# Tuning an antibody against a TusA family sulfurtransferase

The target is a sulfurtransferase TusA family protein from Spirochaetales, possibly one domain of it. The binding site spans helices and strands, mixing nonpolar and charged side chains.

Target sequence: MKRIDTSGLSCPEPVIMTKKAVKGLDGGIEVVVDNVASRENVTRFLEATGFTVERIEEGKGWLLKASRS

The binder is an antibody Fv, with each chain numbered sequentially.

Starting heavy and light chains: VH: QVQLVQSGAEVKKPGSSVKVSCKASGGTYSNPIIGWVRQAPGQGLEWVGSVLILYGVTNYARKFQGRVTITADKSSNIAYMELTSLRFEDTAVYYCARLEPSYSSSYSSFYGYMADVWGQGTTVTVSS VL: QSALTQPPSASGSPGQSVTISCTGTYNDIGKYNFVSWYQQHAGKVPKLMIFEVSKRPSGVPDRFSGSKSGNTASLTVSGLQAEDEADYYCSSSLGGGAYVVFGGGTKLTVL

A model of the two together, with the target as the first chain:
């Protein structure tokens, strides 16, 4: 399972990092985000790309688990 | 308040292409997902595909894969839908709509989408 | 092709209640709460009436209500009025917009 951590980054860097990470990816991805703006923006990007995204609270931030069918 | 304004009606011949535009204006939200829905005369609503304007990310219904191209101009907040190799059955009204996620359920770690704002529709007639 | 099944028509007299059903799969309806309903008058654009199974957008009268049981969602129009005569579509989506599905539509006639 591919996993990336966008903690400490601000708009637009978490989405840019996620976009690079999903390029050519066949499987799912997990994205760590540490603020609400990143959570919402990365989630919207992944959902528009065709992933189903589960948002899981993890510490002071979130783990975004994205899967395809 | 958000408005979606579409380009005018088109009359096209079979085998040609059409490109419909949808401009989002009047709102403060800068990252819309624009969906495209068509309706043939006397028929129901049919999903075509979508674009996330900010990033140009698209999804197409399987039926239209290979014939539809949806694009976006981020700077003008315009989405475009182009349908190629037109057939008589492509005669329909083509709507754009803003897709909004629903956040209201505290039980769900998932979002659903709803089309809360619709364009006025663009009539495309395919005739020889 | 529609993946959600609606009756093709429904009718009621003014003041009555009418319920329109929308049946789909567990994944489309039963598992999550992402059912919406749209009203479309003849020659007009669709209008969102219900989202998230049972919620009303601002400006939609409370005589429009929604519910679900198992894999069937329902739209109920109470206190039926002449202006309620329209086509009604259910829809479902799950993330990303990739699989927005519509019902086939129900023509509601006010007698």
């Amino acid at each position: 399972m591919k996993r990336i951590d966008t903690s400490g980054l601000s708009c637009p860097e978490p989405v840019i990092m996620t976009k690079k990470a999903v390029k050519g990816l066949d499987g799912g991805i997990e994205v760590v985000v540490d603020n609400v703006a990143s959570r919402e923006n990365v989630t919207r990007f992944l959902e528009a790309t065709g992933f189903t995204v589960e948002r899981i609270e993890e510490g002071k931030g979130w783990l975004l688990k994205a899967s395809r069918s | 308040q958000v408005q979606l304004v579409q380009s005018g009606a088109e009359v096209k011949k079979p085998g040609s292409s059409v490109k419909v535009s949808c401009k989002a204006s009047g709102g403060t939200y800068s990252n819309p997902i624009i969906g495209w829905v068509r309706q043939a005369p006397g028929q129901g609503l049919e999903w075509v595909g979508s674009v996330l304007i900010l990033y140009g990310v698209t999804n197409y219904a399987r039926k239209f894969q290979g014939r539809v191209t949806i694009t976006a101009d981020k700077s003008s907040n315009i989405a475009y839908m182009e349908l190629t190799s037109l057939r008589f059955e492509d005669t329909a009204v083509y709507y754009c709509a803003r897709l909004e996620p629903s956040y209201s359920s505290s039980y769900s770690s998932f979002y659903g989408y709803m089309a809360d704002v619709w364009g006025q529709g663009t009539t495309v007639t395919v005739s020889s | 092709q529609s993946a959600l099944t609606q009756p093709p028509s429904a009718s009621g007299s003014p003041g009555q209640s009418v319920t329109i059903s929308c049946t789909g799969t567990y994944n489309d309806i039963g598992k999550y709460n992402f059912v919406s309903w749209y009203q479309q008058h003849a020659g007009k654009v669709p209008k969102l009436m219900i989202f998230e199974v049972s919620k009303r957008p601002s400006g939609v009268p409370d005589r429009f209500s929604g519910s679900k049981s198992g894999n069937t969602a329902s739209l109920t129009v109470s206190g039926l009025q002449a202006e309620d005569e329209a086509d009604y579509y259910c829809s479902s989506s799950l993330g990303g917009g990739a699989y927005v599905v519509f019902g086939g539509g129900t023509k509601l006639t006010v007698l």

Each variant is built on the best design so far, called the parent. All structures and binding changes are computed, not measured in the lab.

## The heavy-chain CDR3 loop

Does changing heavy-chain Ser109 to Gly hurt binding?

Prediction: Yes, it hurts. In the parent, Ser109 rests against target Arg55, and their backbones share a hydrogen bond. Glycine could keep that bond, but the variant has no reliable pose, so the cause is unclear.

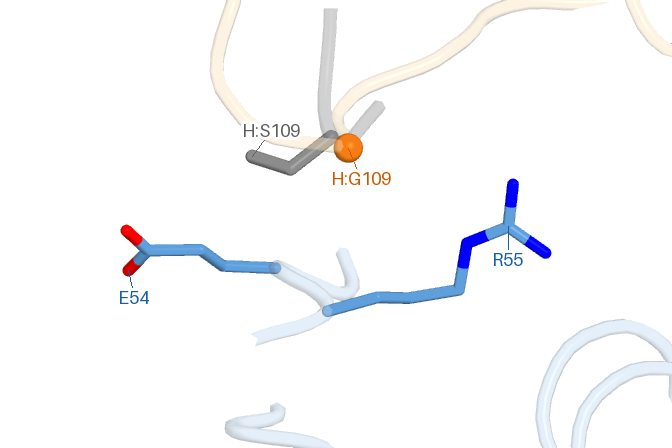
Heavy-chain Ser109 to Gly near target Glu54 and Arg55, with the old side chain gray, the new one orange and target residues blue. Only one of the repeated predictions is pictured each time, with dashes for its possible hydrogen bonds; a bond that most other predictions lack is treated as absent in the text.

What's the verdict on heavy-chain Ser109 to Gly together with Tyr111 to Arg?

Prediction: Neutral, so the parent stays. Tyr111 hydrogen-bonds to target Glu40, whereas Arg111 forms salt bridges with Glu40 and Glu47 but sits near the target's positively charged Arg44. Gly109 only grazes the strand, and heavy-chain Pro101 loses contact with Arg44. Since glycine alone fares worse, the arginine appears to compensate.

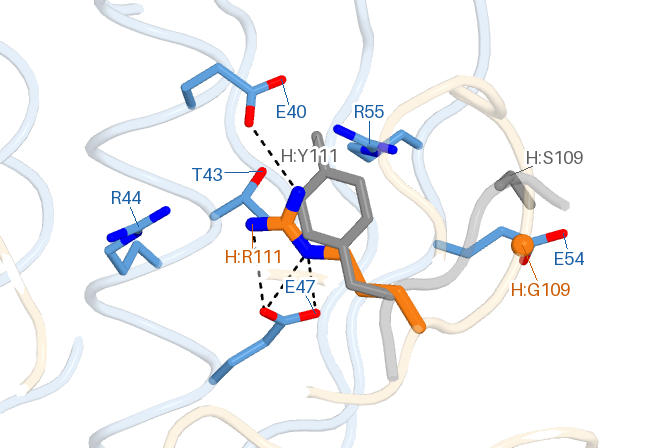
Heavy-chain Tyr111 to Arg and Ser109 to Gly, with target Glu40, Arg44, Glu47 and Arg55.

Is a variant with heavy-chain Thr58 to Asp, Leu99 to Ile and Tyr111 to Pro worth pursuing?

Prediction: No, it should bind worse. In the parent, Thr58 just brushes target Ala48 and Leu99 makes no lasting contact, while Tyr111 lies against target Glu40, Thr43, Glu47 and Arg55. Proline removes that aromatic ring and constrains the backbone, making it the likeliest culprit, though the mutations aren't separated and the new pose is uncertain.

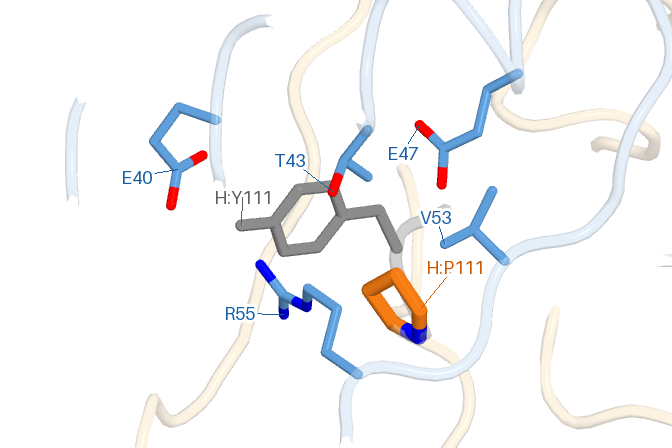
Heavy-chain Tyr111 to Pro, with target Glu40, Thr43, Glu47 and Arg55.

## Contacts across the helices and strands

Would heavy-chain Tyr55 to Asp raise or lower binding relative to the parent?

Prediction: Lower it, most likely. The tyrosine covers target Val15 and Phe45. No dependable pose emerges for aspartate, but a short, charged side chain is plausibly a poor partner for this greasy patch.

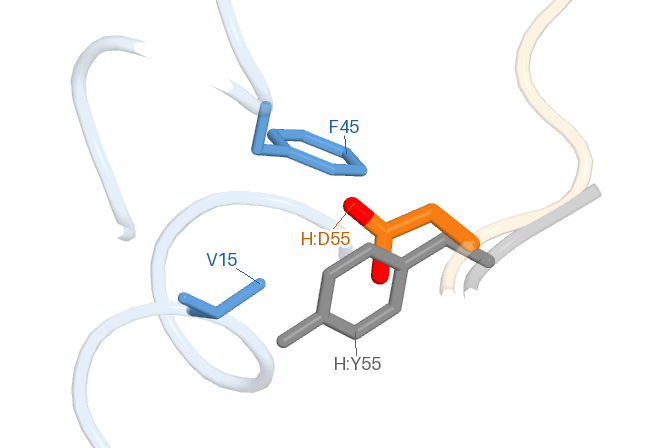
Heavy-chain Tyr55 to Asp, laid onto the parent's pose beside target Val15 and Phe45.

How do heavy-chain Tyr103 to Glu and Ser109 to Glu, plus light-chain Leu94 to Phe, affect the bound state?

Prediction: It is destabilised. The original residues meet target Glu40, Arg55 and Thr52, respectively. Replacing Tyr103 could turn a hydrogen bond with Glu40 into repulsion between acids, but without a trustworthy pose any of the mutations could be responsible.

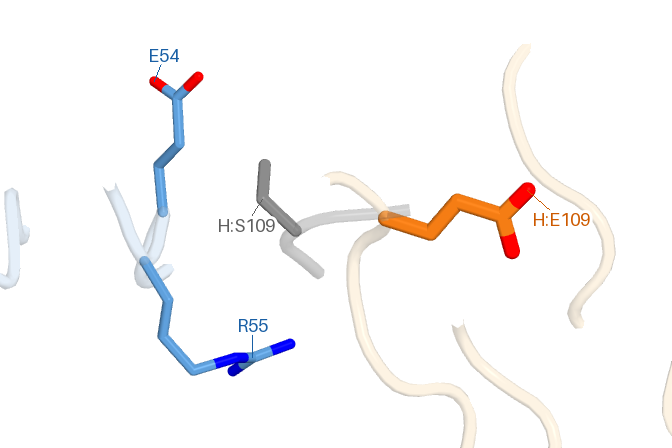
Heavy-chain Ser109 to Glu, laid onto the parent's pose beside target Glu54 and Arg55.

Do heavy-chain Ile33 to Met and Tyr113 to Phe change the stability of the bound state?

Prediction: Yes, it becomes less stable. Ile33 leans on target Arg44, and Tyr113 hydrogen-bonds to target Glu47. Methionine is more flexible than isoleucine, and phenylalanine lacks tyrosine's hydroxyl. The variant can't be placed confidently, and which change matters remains open.

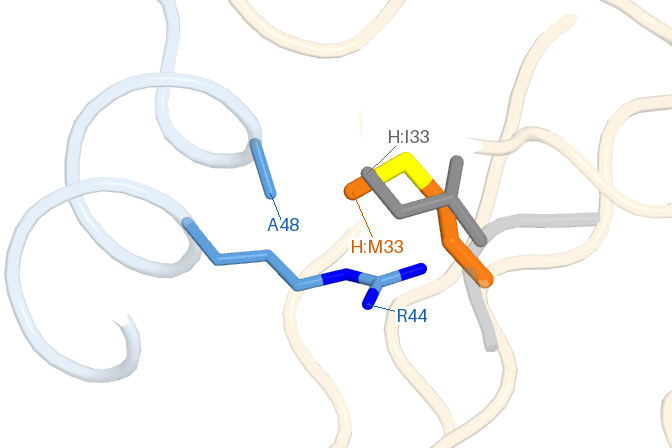
Heavy-chain Ile33 to Met, with target Arg44 and Ala48.

Does light-chain Leu94 to Tyr hurt binding?

Prediction: Yes, it does. Leu94 sits against target Thr52 on the strand. Both variants with an aromatic ring here fare worse and lack a settled pose, which suggests limited room, although only this one tests the position alone.

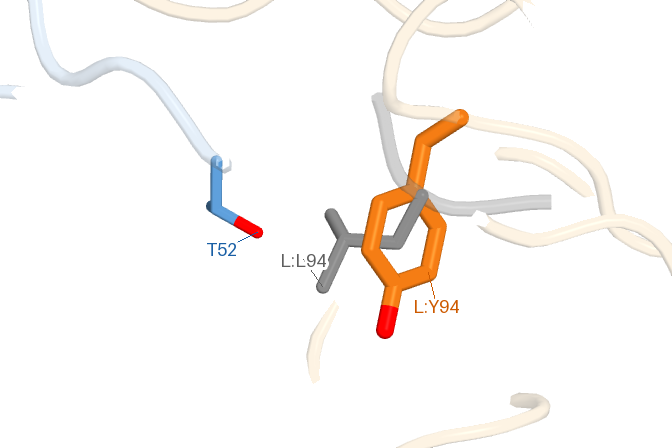
Light-chain Leu94 to Tyr, laid onto the parent's pose beside target Thr52.

What's the verdict on heavy-chain Tyr55 to Trp with Val57 to Ser?

Prediction: Favourable, with improved binding, and this becomes the parent. Trp55 keeps target Val15 and Phe45 and also reaches Pro12 and Ile16. Ser57 retains target Ala48 and Thr49 but gives up Phe45, while heavy-chain Asn59 picks up target Gly50. Broader nonpolar coverage by tryptophan is an appealing explanation, though serine may contribute.

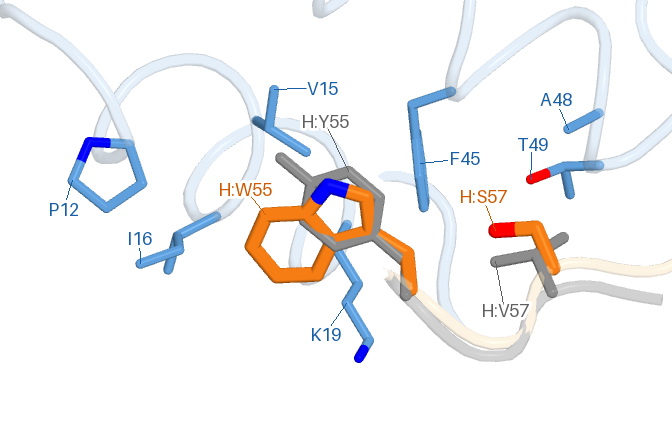
Heavy-chain Tyr55 to Trp and Val57 to Ser, with target Pro12, Val15, Ile16, Phe45, Ala48 and Thr49.

## The CDR3 loops and the target's charged face

Is heavy-chain Ser109 to Gly and Tyr111 to Arg, joined by light-chain Tyr99 to Arg, a combination worth pursuing?

Prediction: Yes, it should bind far better, and all three mutations carry forward. Arg111 trades tyrosine's hydrogen bonds to target Glu40 and Arg55 for salt bridges with Glu40 and Glu47, despite nearby Arg44 and Arg55. Gly109 keeps and extends the backbone hydrogen bonding to Arg55. Light-chain Gly97 gains a backbone bond with target Phe51, while heavy-chain Asn59 lets go of target Gly50.

The same heavy-chain pair is neutral on the starting design, so the difference may come from the new parent, the light-chain mutation or both. Light-chain position 99 has no steady target contact before or after, so contacts don't explain its role.

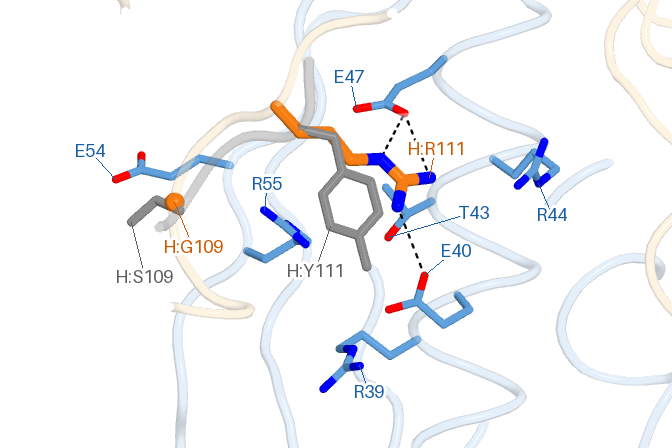
Heavy-chain Tyr111 to Arg and Ser109 to Gly, with target Glu40, Arg44, Glu47 and Arg55.

How does heavy-chain Ser108 to Gly compare with the parent?

Prediction: It probably matches the parent, which stays. Serine skims target Arg55 and Glu57, and glycine skims Glu54 and Arg55, so this side chain seems to contribute little. The bond between light-chain Gly97 and target Phe51 disappears at no evident cost.

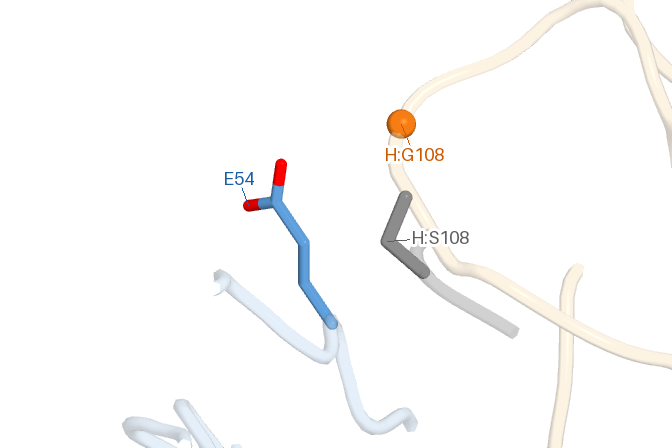
Heavy-chain Ser108 to Gly near target Glu54, with the parent laid onto the new pose.

## Heavy-chain CDR2 and the patch around target Phe45

Would heavy-chain Ser57 to Tyr, Tyr107 to Lys and Gly109 to Asp raise or lower binding?

Prediction: Lower it sharply, most likely. In the parent, Ser57 touches target Phe45 and Ala48, Tyr107 lies against target Arg39, and Gly109 bonds to target Arg55. Crowding at 57, repulsion at 107 or a disturbed backbone at 109 could each contribute, but there is no reliable pose to consult.

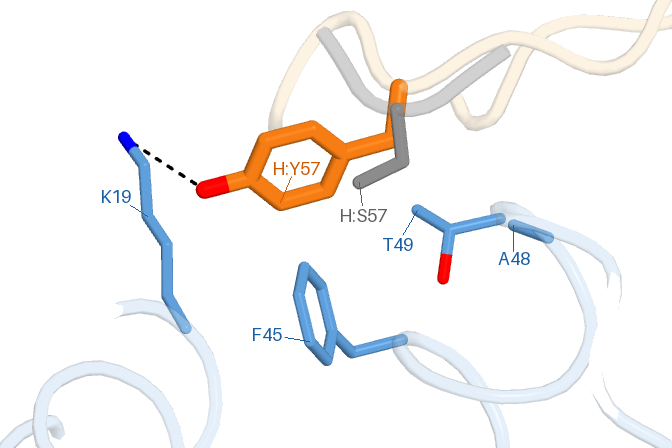
Heavy-chain Ser57 to Tyr, with target Lys19, Phe45, Ala48 and Thr49.

What does heavy-chain Leu52 to Asp do to the bound state?

Prediction: It is strongly destabilised. Leucine nestles against target Arg44, Phe45 and Ala48. Aspartate exchanges that packing for a salt bridge with Arg44, and heavy-chain Ser57 gains a hydrogen bond to target Thr49. These polar gains apparently can't repay the lost packing and the cost of stripping water from a charge.

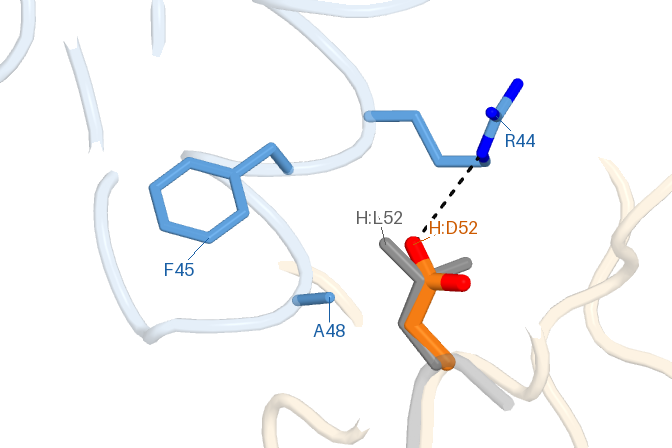
Heavy-chain Leu52 to Asp, with target Arg44, Phe45 and Ala48.

Does heavy-chain Trp55 to Leu hurt binding?

Prediction: Yes, badly. Leucine holds on to target Phe45 but loses Pro12, Val15 and Ile16, and light-chain Gly97 loses its bond to target Phe51. Being hydrophobic seems insufficient here without the breadth to span the patch.

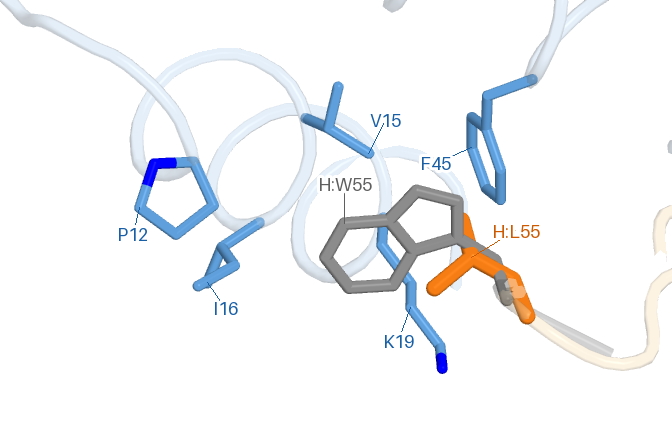
Heavy-chain Trp55 to Leu, with target Pro12, Val15, Ile16 and Phe45.

## Heavy-chain CDR3 around target Arg44, Glu47 and Arg55

What's the verdict on heavy-chain Tyr113 to Trp?

Prediction: Favourable, with better binding, so it becomes the parent. Tryptophan gives up the hydrogen bond to target Glu47 but still lies against it. Heavy-chain Glu100 gains a salt bridge with target Arg44, and light-chain Ala98 meets Glu47, while light-chain Gly97 loses its bond to target Phe51. The larger ring may help indirectly by repositioning its neighbours.

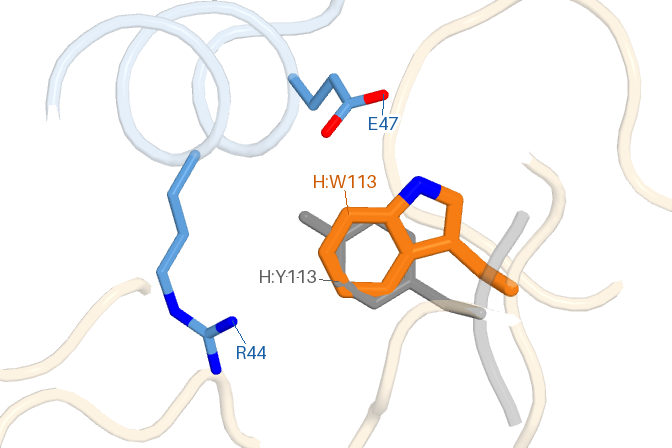
Heavy-chain Tyr113 to Trp, with target Arg44 and Glu47.

Is a variant with heavy-chain Tyr107 to Val, Gly109 to Ser and Arg111 to Leu worth pursuing?

Prediction: No, it should bind far worse. The parent's Tyr107 and Gly109 make backbone hydrogen bonds to target Trp62 and Arg55, respectively, and Arg111 pairs with target Glu40 and Glu47. Leucine can't form those salt bridges, a plausible cost, but the pose is uncertain and the other mutations may share the blame.

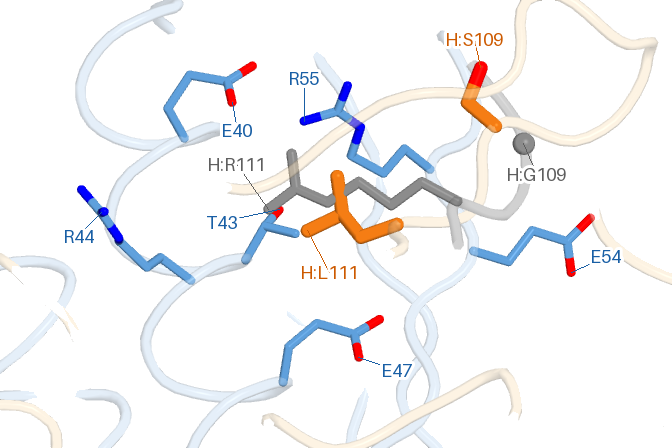
Heavy-chain Arg111 to Leu and Gly109 to Ser, with target Glu40, Glu47 and Arg55.

How does heavy-chain Glu100 to Ala with Gly109 to Tyr compare with the parent?

Prediction: It probably falls far short. Ala100 loses the salt bridge to target Arg44, and Tyr109 only brushes target Val53 and Arg55, without glycine's backbone bonds. Heavy-chain Ile33 and Trp55 also lose target Ala48 and Ile16, respectively, and heavy-chain Arg111 loses its bridge to target Glu40. Either mutation could be behind this wider loosening.

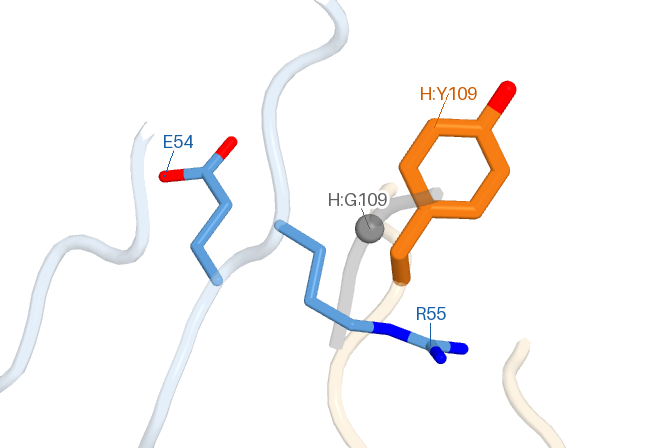
Heavy-chain Gly109 to Tyr, with target Glu54 and Arg55.

## The whole interface

The best design carries heavy-chain Trp55, Ser57, Gly109, Arg111 and Trp113, plus light-chain Arg99. It is predicted to bind far better than the starting antibody, with a confidently modelled interface.

Final sequences: VH: QVQLVQSGAEVKKPGSSVKVSCKASGGTYSNPIIGWVRQAPGQGLEWVGSVLILWGSTNYARKFQGRVTITADKSSNIAYMELTSLRFEDTAVYYCARLEPSYSSSYSGFRGWMADVWGQGTTVTVSS VL: QSALTQPPSASGSPGQSVTISCTGTYNDIGKYNFVSWYQQHAGKVPKLMIFEVSKRPSGVPDRFSGSKSGNTASLTVSGLQAEDEADYYCSSSLGGGARVVFGGGTKLTVL

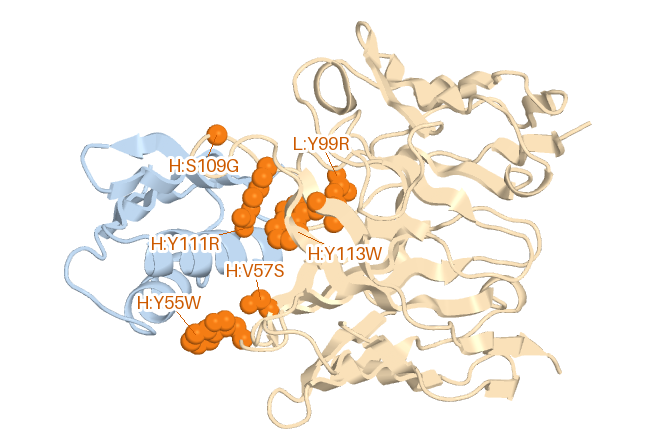
The final complex, with the target pale blue, the binder pale orange and side chains that differ from the start as orange spheres.

On the target's nonpolar patch around Phe45, the predictions favour a broad aromatic ring at heavy-chain 55 and leucine at 52. Aspartate fares poorly at either position, as does leucine at 55. A small serine is accommodated at heavy-chain 57, though it is never tested alone.

On the charged face, they favour heavy-chain Arg111 between target Glu40 and Glu47, heavy-chain Trp113 against Glu47, and keeping heavy-chain Glu100 opposite target Arg44. The evidence for the charged residues comes from combined mutations.

Along the strand, they favour keeping heavy-chain Phe110's packing and the backbone bonding between heavy-chain 109 and target Arg55. Glycine serves at 109 in the final combination, but not as a lone change to the starting design. Variants with bulky or acidic residues there, or aromatic rings at light-chain 94, are all predicted to bind worse, making these the substitutions to avoid.